Biochemist: The target is 50S ribosomal protein L30.

Target sequence: MAEKNSGFFAVIRVRGPVNVNRETEHTMKMLRLDRTNHCVIVPSNPTMKGMLHRAEECITWGEVDQATLEKMIAKRGRVDGKKAPEVAKLMLSGKKPVDGTKVFRLTPPSKGYRPTRRFYPKGALGYRGDKINNLIRRMI

Starting binder: GLSERELRKLLLRKMLRYYKRKFKKYPGSKEDDKISRDYNRVVRYFMKKLGYEEVYRIADEVFQ

Modelled complex:
């Protein structure tokens, strides 16, 4: 059965800023992805898809689900873990929770990234669909 | 006969199987970097022709 899709992407920065061209680094700043392993939640609209593709050589992304977002908020967010489900619902509905975390500082993934210059599935980069949730769980 | 779209899907699968075999070797080597750039170019081409989701689906299937 298909998992429910949130209409939101989780976007993770895979490659750091060294030797990244200015236009791509500008895109990273707009996404608030200043450092490797930082993660943001963005809407999955056509404009955002275009932005992510322009920066695809530095990031990976996919459709985040409620359960994964709850765990990420509980472990890496600025909110009480008991409130993480409520905050996750607000974020995935497009509402902005008061004092909500805008950038999640994740750890490097357990067992490491696949090659960081190659697209998913045999590399770390680019769109990975619902597999973004598995990656997040290896990073919290 | 097969539609142009179906022929493109068949070609993509064949090319991905080729890369599946090539990726067994030394990760991080200069040879691997070149193969990765070539693979990325192929994937981008098919994303333009078939769309992301279809390419993702086919790649996931082939690389299982």
């Amino acid at each position: 059965m298909a998992e429910k899709n949130s209409g939101f992407f989780a976007v993770i920065r895979v490659r750091g800023p060294v030797n990244v061209n200015r236009e791509t680094e500008h895109t990273m700043k707009m996404l608030r992805l200043d450092r490797t392993n930082h993660c943001v939640i963005v809407p999955s609209n056509p404009t955002m898809k275009g932005m992510l593709h322009r920066a695809e050589e530095c990031i990976t992304w996919g459709e985040v689900d409620q359960a994964t977002l709850e765990k990420m908020i509980a472990k890496r967010g600025r909110v009480d873990g008991k409130k993480a489900p409520e905050v996750a619902k607000l974020m995935l509905s497009g509402k902005k929770p008061v004092d909500g975390t805008k950038v999640f500082r994740l750890t490097p993934p357990s067992k490491g990234y696949r090659p960081t210059r190659r697209f998913y599935p045999k590399g770390a980069l680019g769109y990975r669909g619902d597999k973004i949730n598995n990656l997040i769980r290896r990073m919290i | 006969g097969l539609s142009e779209r179906e022929l493109r899907k068949l070609l993509l699968r064949k090319m991905l199987r080729y890369y599946k075999r090539k990726f067994k070797k030394y990760p991080g080597s200069k040879e691997d970097d070149k193969i990765s750039r070539d693979y990325n170019r192929v994937v981008r081409y098919f994303m333009k022709k078939l769309g992301y989701e279809e390419v993702y689906r086919i790649a996931d299937e082939v690389f299982q």

All structures and binding effects here are model predictions, not experimental findings.

What does the binder mutant Lys14Trp/Pro27Gly/Asp60Glu do?

Structural biologist: It is computed to be about neutral, so the starting binder remains the working design. Positions 14 and 27 make no lasting target contact before or after. In helix 3, the longer Glu60 keeps the salt bridge to target Lys131 and adds a hydrogen bond to Tyr120, while binder Ser36 loses its packing against target Arg118.

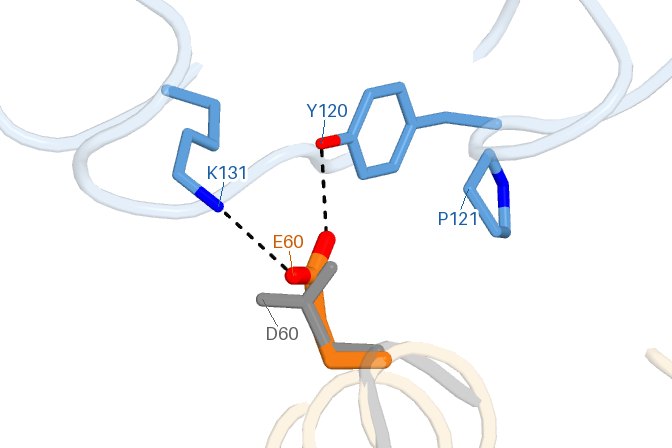
Asp60Glu, with the old side chain gray, the new one orange, and target Tyr120, Pro121 and Lys131 blue. Here and below, any dashes link polar atoms that lie close in one sampled model; the text goes by what most predictions agree on, which may be fewer bonds.

Biochemist: What about Asn40Ile/Tyr56Ser/Phe63Asp?

Structural biologist: That is computed to be strongly unfavorable, with no reliable binding pose. In the working design, Asn40 in helix 2 hydrogen-bonds to the target backbone at Arg117 and Phe119. In helix 3, Tyr56 lies against target Tyr120 and Tyr127 through Gly129, and Phe63 against target Pro121 and Lys122. Losing the amide or either ring could be responsible.

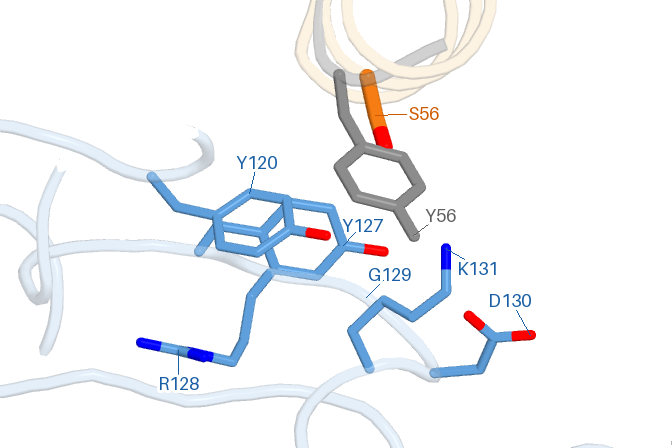
Tyr56Ser laid onto the earlier pose, near target Tyr120, Tyr127 and Arg128.

Biochemist: And Ser36Ala/Tyr56Met?

Structural biologist: The pair is computed to be unfavorable. Ala36 in helix 2 lacks the hydroxyl that bonded to target Arg118. Met56 still meets target Tyr120 but gives up tyrosine's other contacts, including a hydrogen bond to the Arg128 backbone. New contacts from binder Tyr39 to target Phe119 and Lys122 apparently do not compensate.

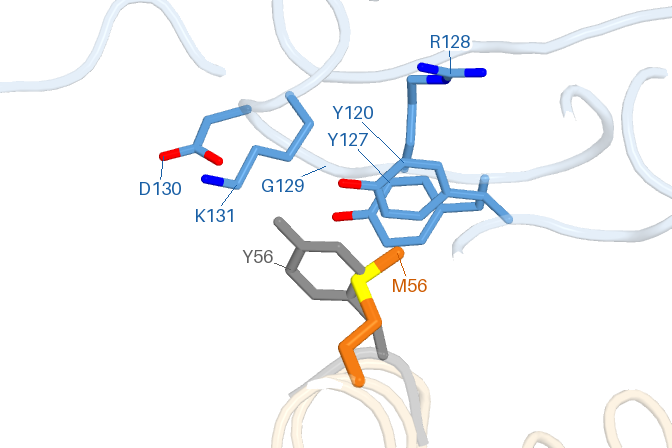
Tyr56Met beside target Tyr120, Tyr127 and Arg128.

Biochemist: How does Asn40Gln/Tyr56Gln fare?

Structural biologist: It is computed to be very unfavorable, and the binder cannot be placed with confidence. Gln40 keeps the amide, but its extra methylene may spoil the fit to the target backbone. Gln56 also removes an aromatic surface, so the cause stays open.

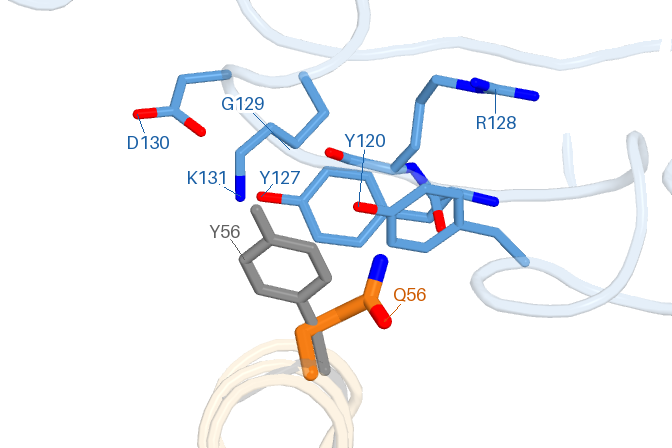
Tyr56Gln superimposed on the earlier pose, with target Tyr120, Tyr127 and Arg128.

Biochemist: What happens with Arg8Lys/Tyr56Pro/Asp60Glu?

Structural biologist: This mutant is computed to be favorable and becomes the working design. Position 8 in helix 1 stays off the interface, and Pro56 only grazes target Tyr120 and Tyr127. Glu60 trades the salt bridge with target Lys131 for a hydrogen bond to Tyr120 and packing against Tyr120 and Pro121. Binder Glu53 now leans on target Tyr127. These contacts do not fully explain the gain, especially as proline usually strains a helix.

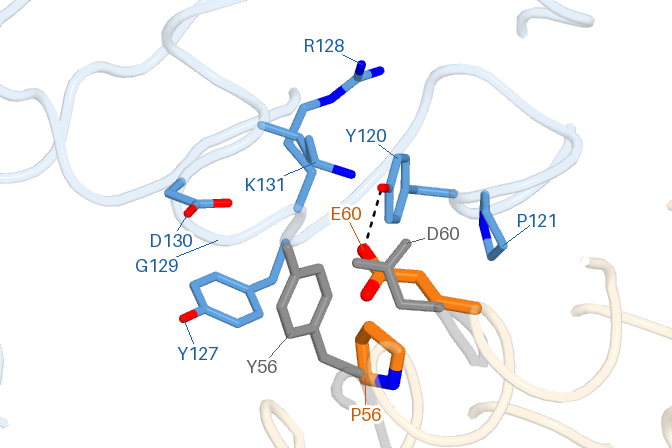
Tyr56Pro/Asp60Glu with target Tyr120, Pro121, Tyr127 and Lys131.

Biochemist: And Asp32His/Asn40Arg?

Structural biologist: Together they are computed to be strongly unfavorable, leaving no dependable pose. His32 removes the helix 2 carboxylate that paired with target Arg118. Arg40 replaces a compact backbone-binding amide with a long cation near target Arg117 and Arg118. Both plausibly suit this positive loop poorly.

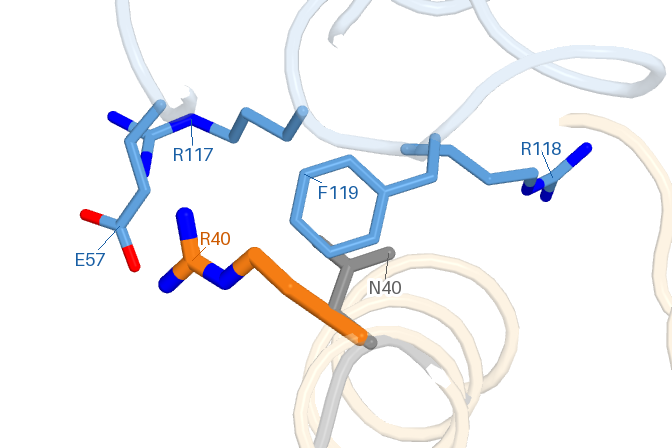
Asn40Arg laid onto the earlier pose, near target Arg117, Arg118 and Phe119.

Biochemist: What does Asn40Thr/Glu53Pro/Phe63Met give?

Structural biologist: The effect is computed to be highly unfavorable, and the pose is uncertain. Thr40 may be too short for asparagine's hydrogen bonds, Pro53 removes a salt bridge to target Lys49, and Met63 lacks the ring that covered target Pro121. Every mutant replacing Asn40 loses a reliable pose, which implicates that residue without isolating it.

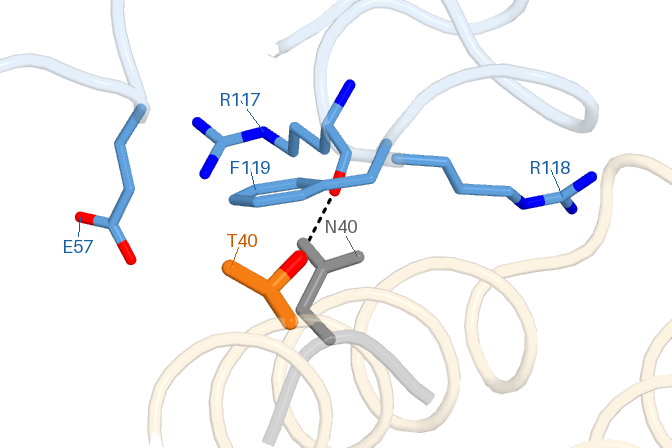
Asn40Thr beside target Arg117, Arg118 and Phe119.

Biochemist: How about Met47Lys/Glu53Arg?

Structural biologist: That is computed to be favorable, and both edits enter the working design. Met47 in helix 2 only brushed target Glu56, whereas Lys47 forms a salt bridge with it. Glu53 paired with target Lys49 but sat near the like-charged Glu63. Arg53 reverses that arrangement and hydrogen-bonds to target Tyr127 while still resting on it. Binder Pro27 also meets target Pro115. Better pairing with the target's acids probably outweighs repulsion from its Lys49.

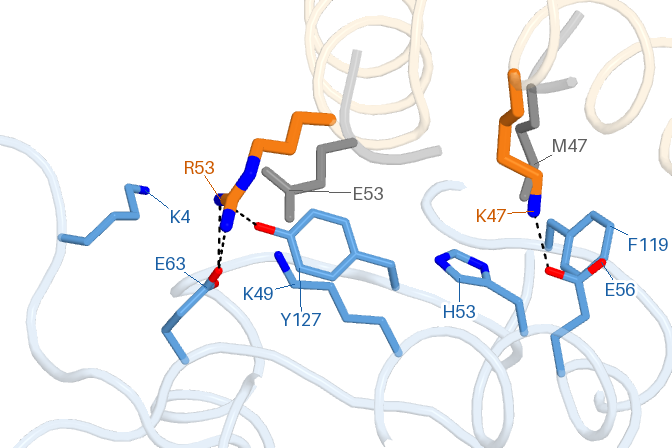
Met47Lys/Glu53Arg with target Lys49, Glu56, Glu63 and Tyr127.

Biochemist: And Phe23Leu/Pro56Leu?

Structural biologist: Computed to be favorable, this becomes the working design. Leu23, in a binder loop, keeps phenylalanine's contacts with target Arg118 and Lys122. Leu56 reaches beyond target Tyr120 to Tyr127 and Arg128, and should suit a helix better than proline. Binder Lys24 and Pro27 also engage target Arg118, and binder Tyr39 bonds to the target's Phe119 backbone, although binder Arg44 and Glu60 shed some contacts. Either edit could contribute.

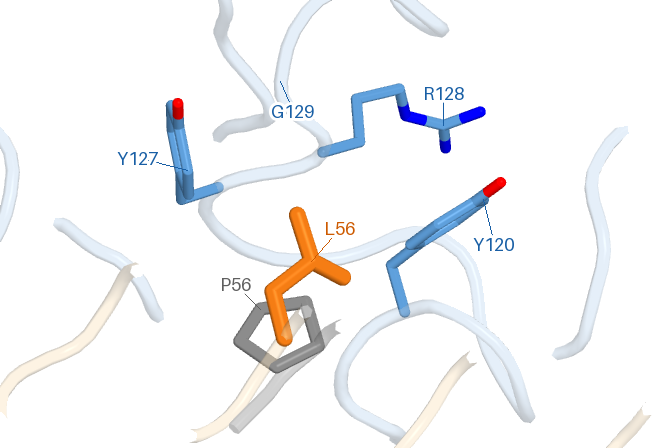
Pro56Leu beside target Tyr120, Tyr127 and Arg128.

Biochemist: What comes of Lys20Trp/Lys24Glu/Pro27Tyr?

Structural biologist: The combination is computed to be unfavorable. Position 20 in helix 1 hardly reaches target Lys122 either way. In the binder loop, Tyr27 keeps proline's partners, while Glu24 gains a salt bridge to target Lys122 and the backbone hydrogen bond to target Arg118 passes to binder Leu23. The contacts offer no clear reason for the decline.

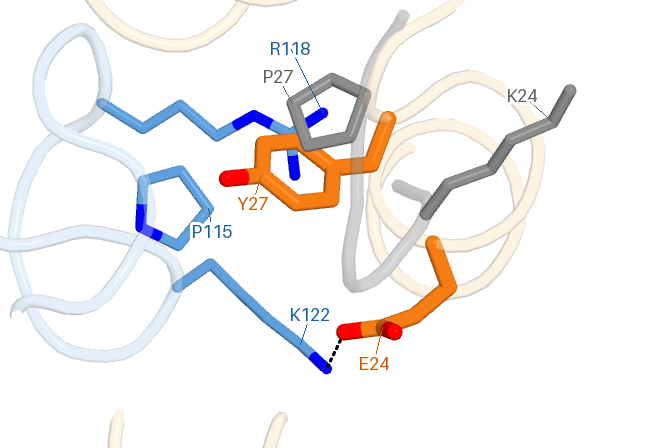
Lys24Glu/Pro27Tyr with target Pro115, Arg118 and Lys122.

Biochemist: What about Arg44Lys/Tyr52Arg?

Structural biologist: It is computed to be unfavorable. Lys44 in helix 2 stays against target Phe119, but its salt bridge shifts from target Glu56 to Glu57. Tyr52 in helix 3 rested on target His53 and Tyr127. Arg52 loses the histidine contact and brings positive charge beside target Lys49, a plausible cost.

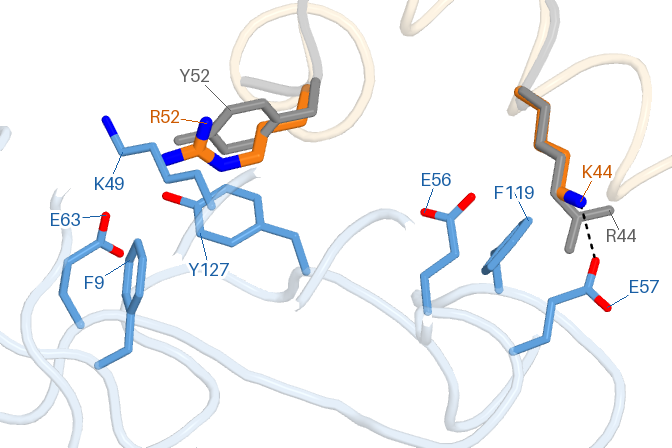
Arg44Lys/Tyr52Arg with target Lys49, Glu56, Glu57, Phe119 and Tyr127.

Biochemist: And Tyr39Glu/Arg53Asp/Phe63Tyr?

Structural biologist: This one is computed to be strongly unfavorable, without a trustworthy pose. Tyr39 in helix 2 nestles among target Arg118, Phe119 and Lys122, and glutamate probably cannot replace its ring. Asp53 gives up the pairing with target Glu63, while the effect of the hydroxyl on binder Tyr63 cannot be separated out.

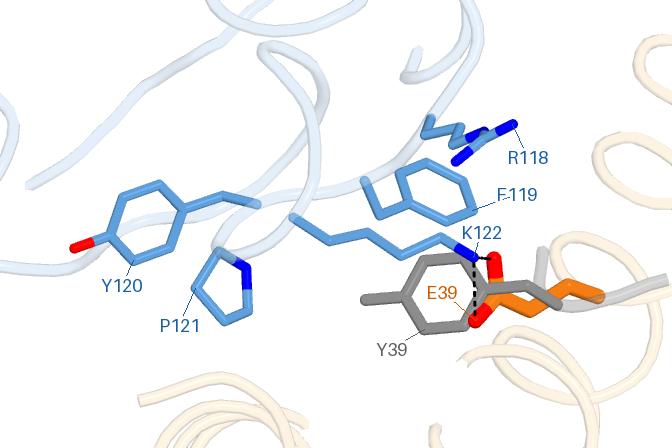
Tyr39Glu beside target Arg118, Phe119 and Lys122.

Biochemist: How does Tyr39Asn/Arg44Lys/Lys47Met do?

Structural biologist: It is computed to be very unfavorable, and no convincing pose emerges. Asn39 can form hydrogen bonds but lacks tyrosine's reach and surface. The other edits alter both binder residues that pair with target Glu56, so the damage may be shared.

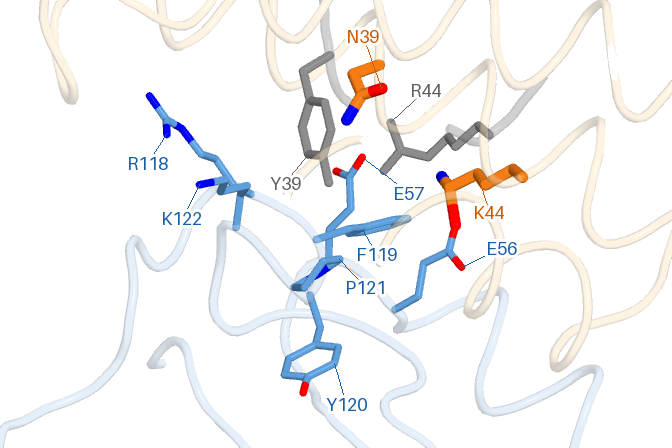
Tyr39Asn/Arg44Lys with target Glu56, Glu57, Arg118 and Phe119.

Biochemist: What of Leu23Phe/Tyr39Arg/Ala59Leu?

Structural biologist: These are computed to be highly unfavorable, with the placement unresolved. Earlier working designs accommodate Phe23, so suspicion falls on the others. Arg39 would put positive charge near target Arg118 and Lys122, and Leu59 in helix 3 may crowd target Pro121, where alanine fits.

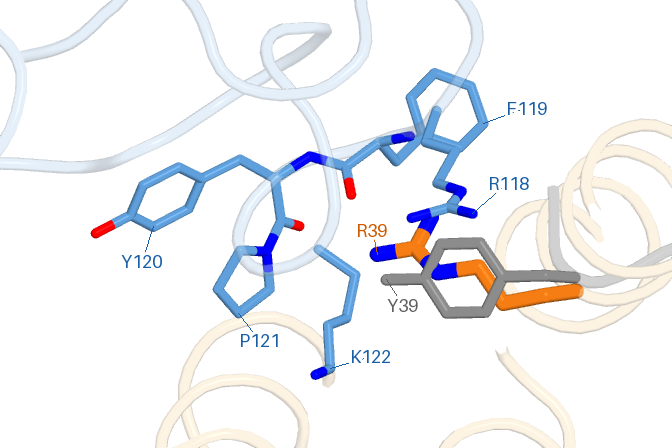
Tyr39Arg overlaid on the earlier pose, near target Arg118, Phe119 and Lys122.

Biochemist: And Tyr39Met/Phe63Ile?

Structural biologist: The mutant is computed to be unfavorable, though less severely than the others replacing Tyr39. Met39 still touches target Arg118 and Lys122 but loses both the packing and the backbone hydrogen bond with Phe119. Ile63 keeps phenylalanine's partners. This suggests that a nonpolar chain does only part of Tyr39's job.

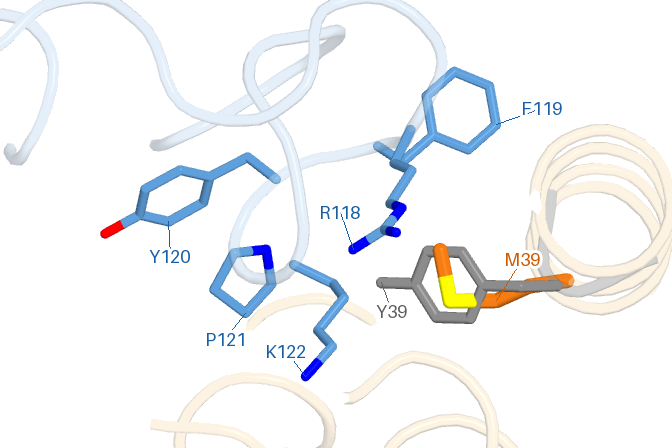
Tyr39Met beside target Arg118, Phe119 and Lys122.

Biochemist: What does Lys24Gln/Tyr52Gly do?

Structural biologist: It is computed to be unfavorable. Gln24 preserves the hydrogen bond to target Arg118, which uses the binder's backbone. Gly52 loses target His53, scarcely reaches Tyr127 and may loosen helix 3. The salt bridge from binder Lys47 to target Glu56 also disappears.

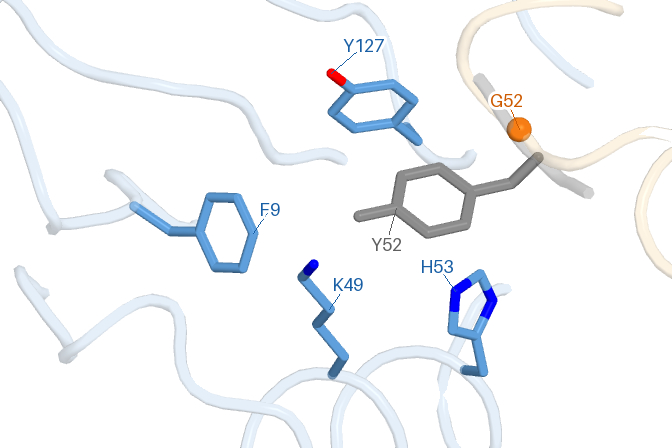
Tyr52Gly with target Phe9, Lys49, His53 and Tyr127.

Biochemist: Which design is best overall?

Structural biologist: The working design carrying Arg8Lys/Phe23Leu/Met47Lys/Glu53Arg/Tyr56Leu/Asp60Glu, which is computed to be far more favorable than the start.

Final sequence: GLSERELKKLLLRKMLRYYKRKLKKYPGSKEDDKISRDYNRVVRYFKKKLGYREVLRIAEEVFQ

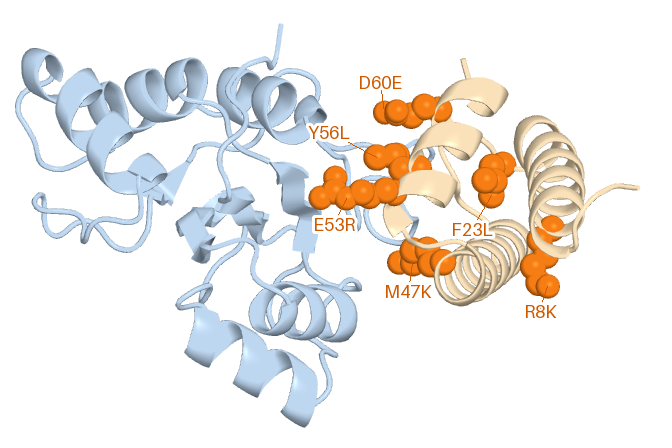
The final complex, with the target pale blue, the binder pale orange, and side chains that differ from the start as orange spheres.

Biochemist: What does this target want from a binder?

Structural biologist: The predictions favor a close fit to the target loop from Arg117 to Lys122, although each position's role is inferred from combined edits. Binder Tyr39 and Asn40 hydrogen-bond to that loop's backbone, and Ser36 bonds to target Arg118. Binder Leu23, Val43, a small Ala59 and Phe63 supply nonpolar packing. Around target Tyr120 and Tyr127, the favored binder has an aromatic Tyr52, a helix-friendly Leu56 and the long side chain of Glu60. Positive charge is favored where it finds an acid: binder Arg44 and Lys47 at target Glu56, and binder Arg53 at target Glu63.

The predictions argue against replacing binder Tyr39 or Asn40, removing the ring at position 52, or placing arginine at 39 or 40 beside the target's basic loop.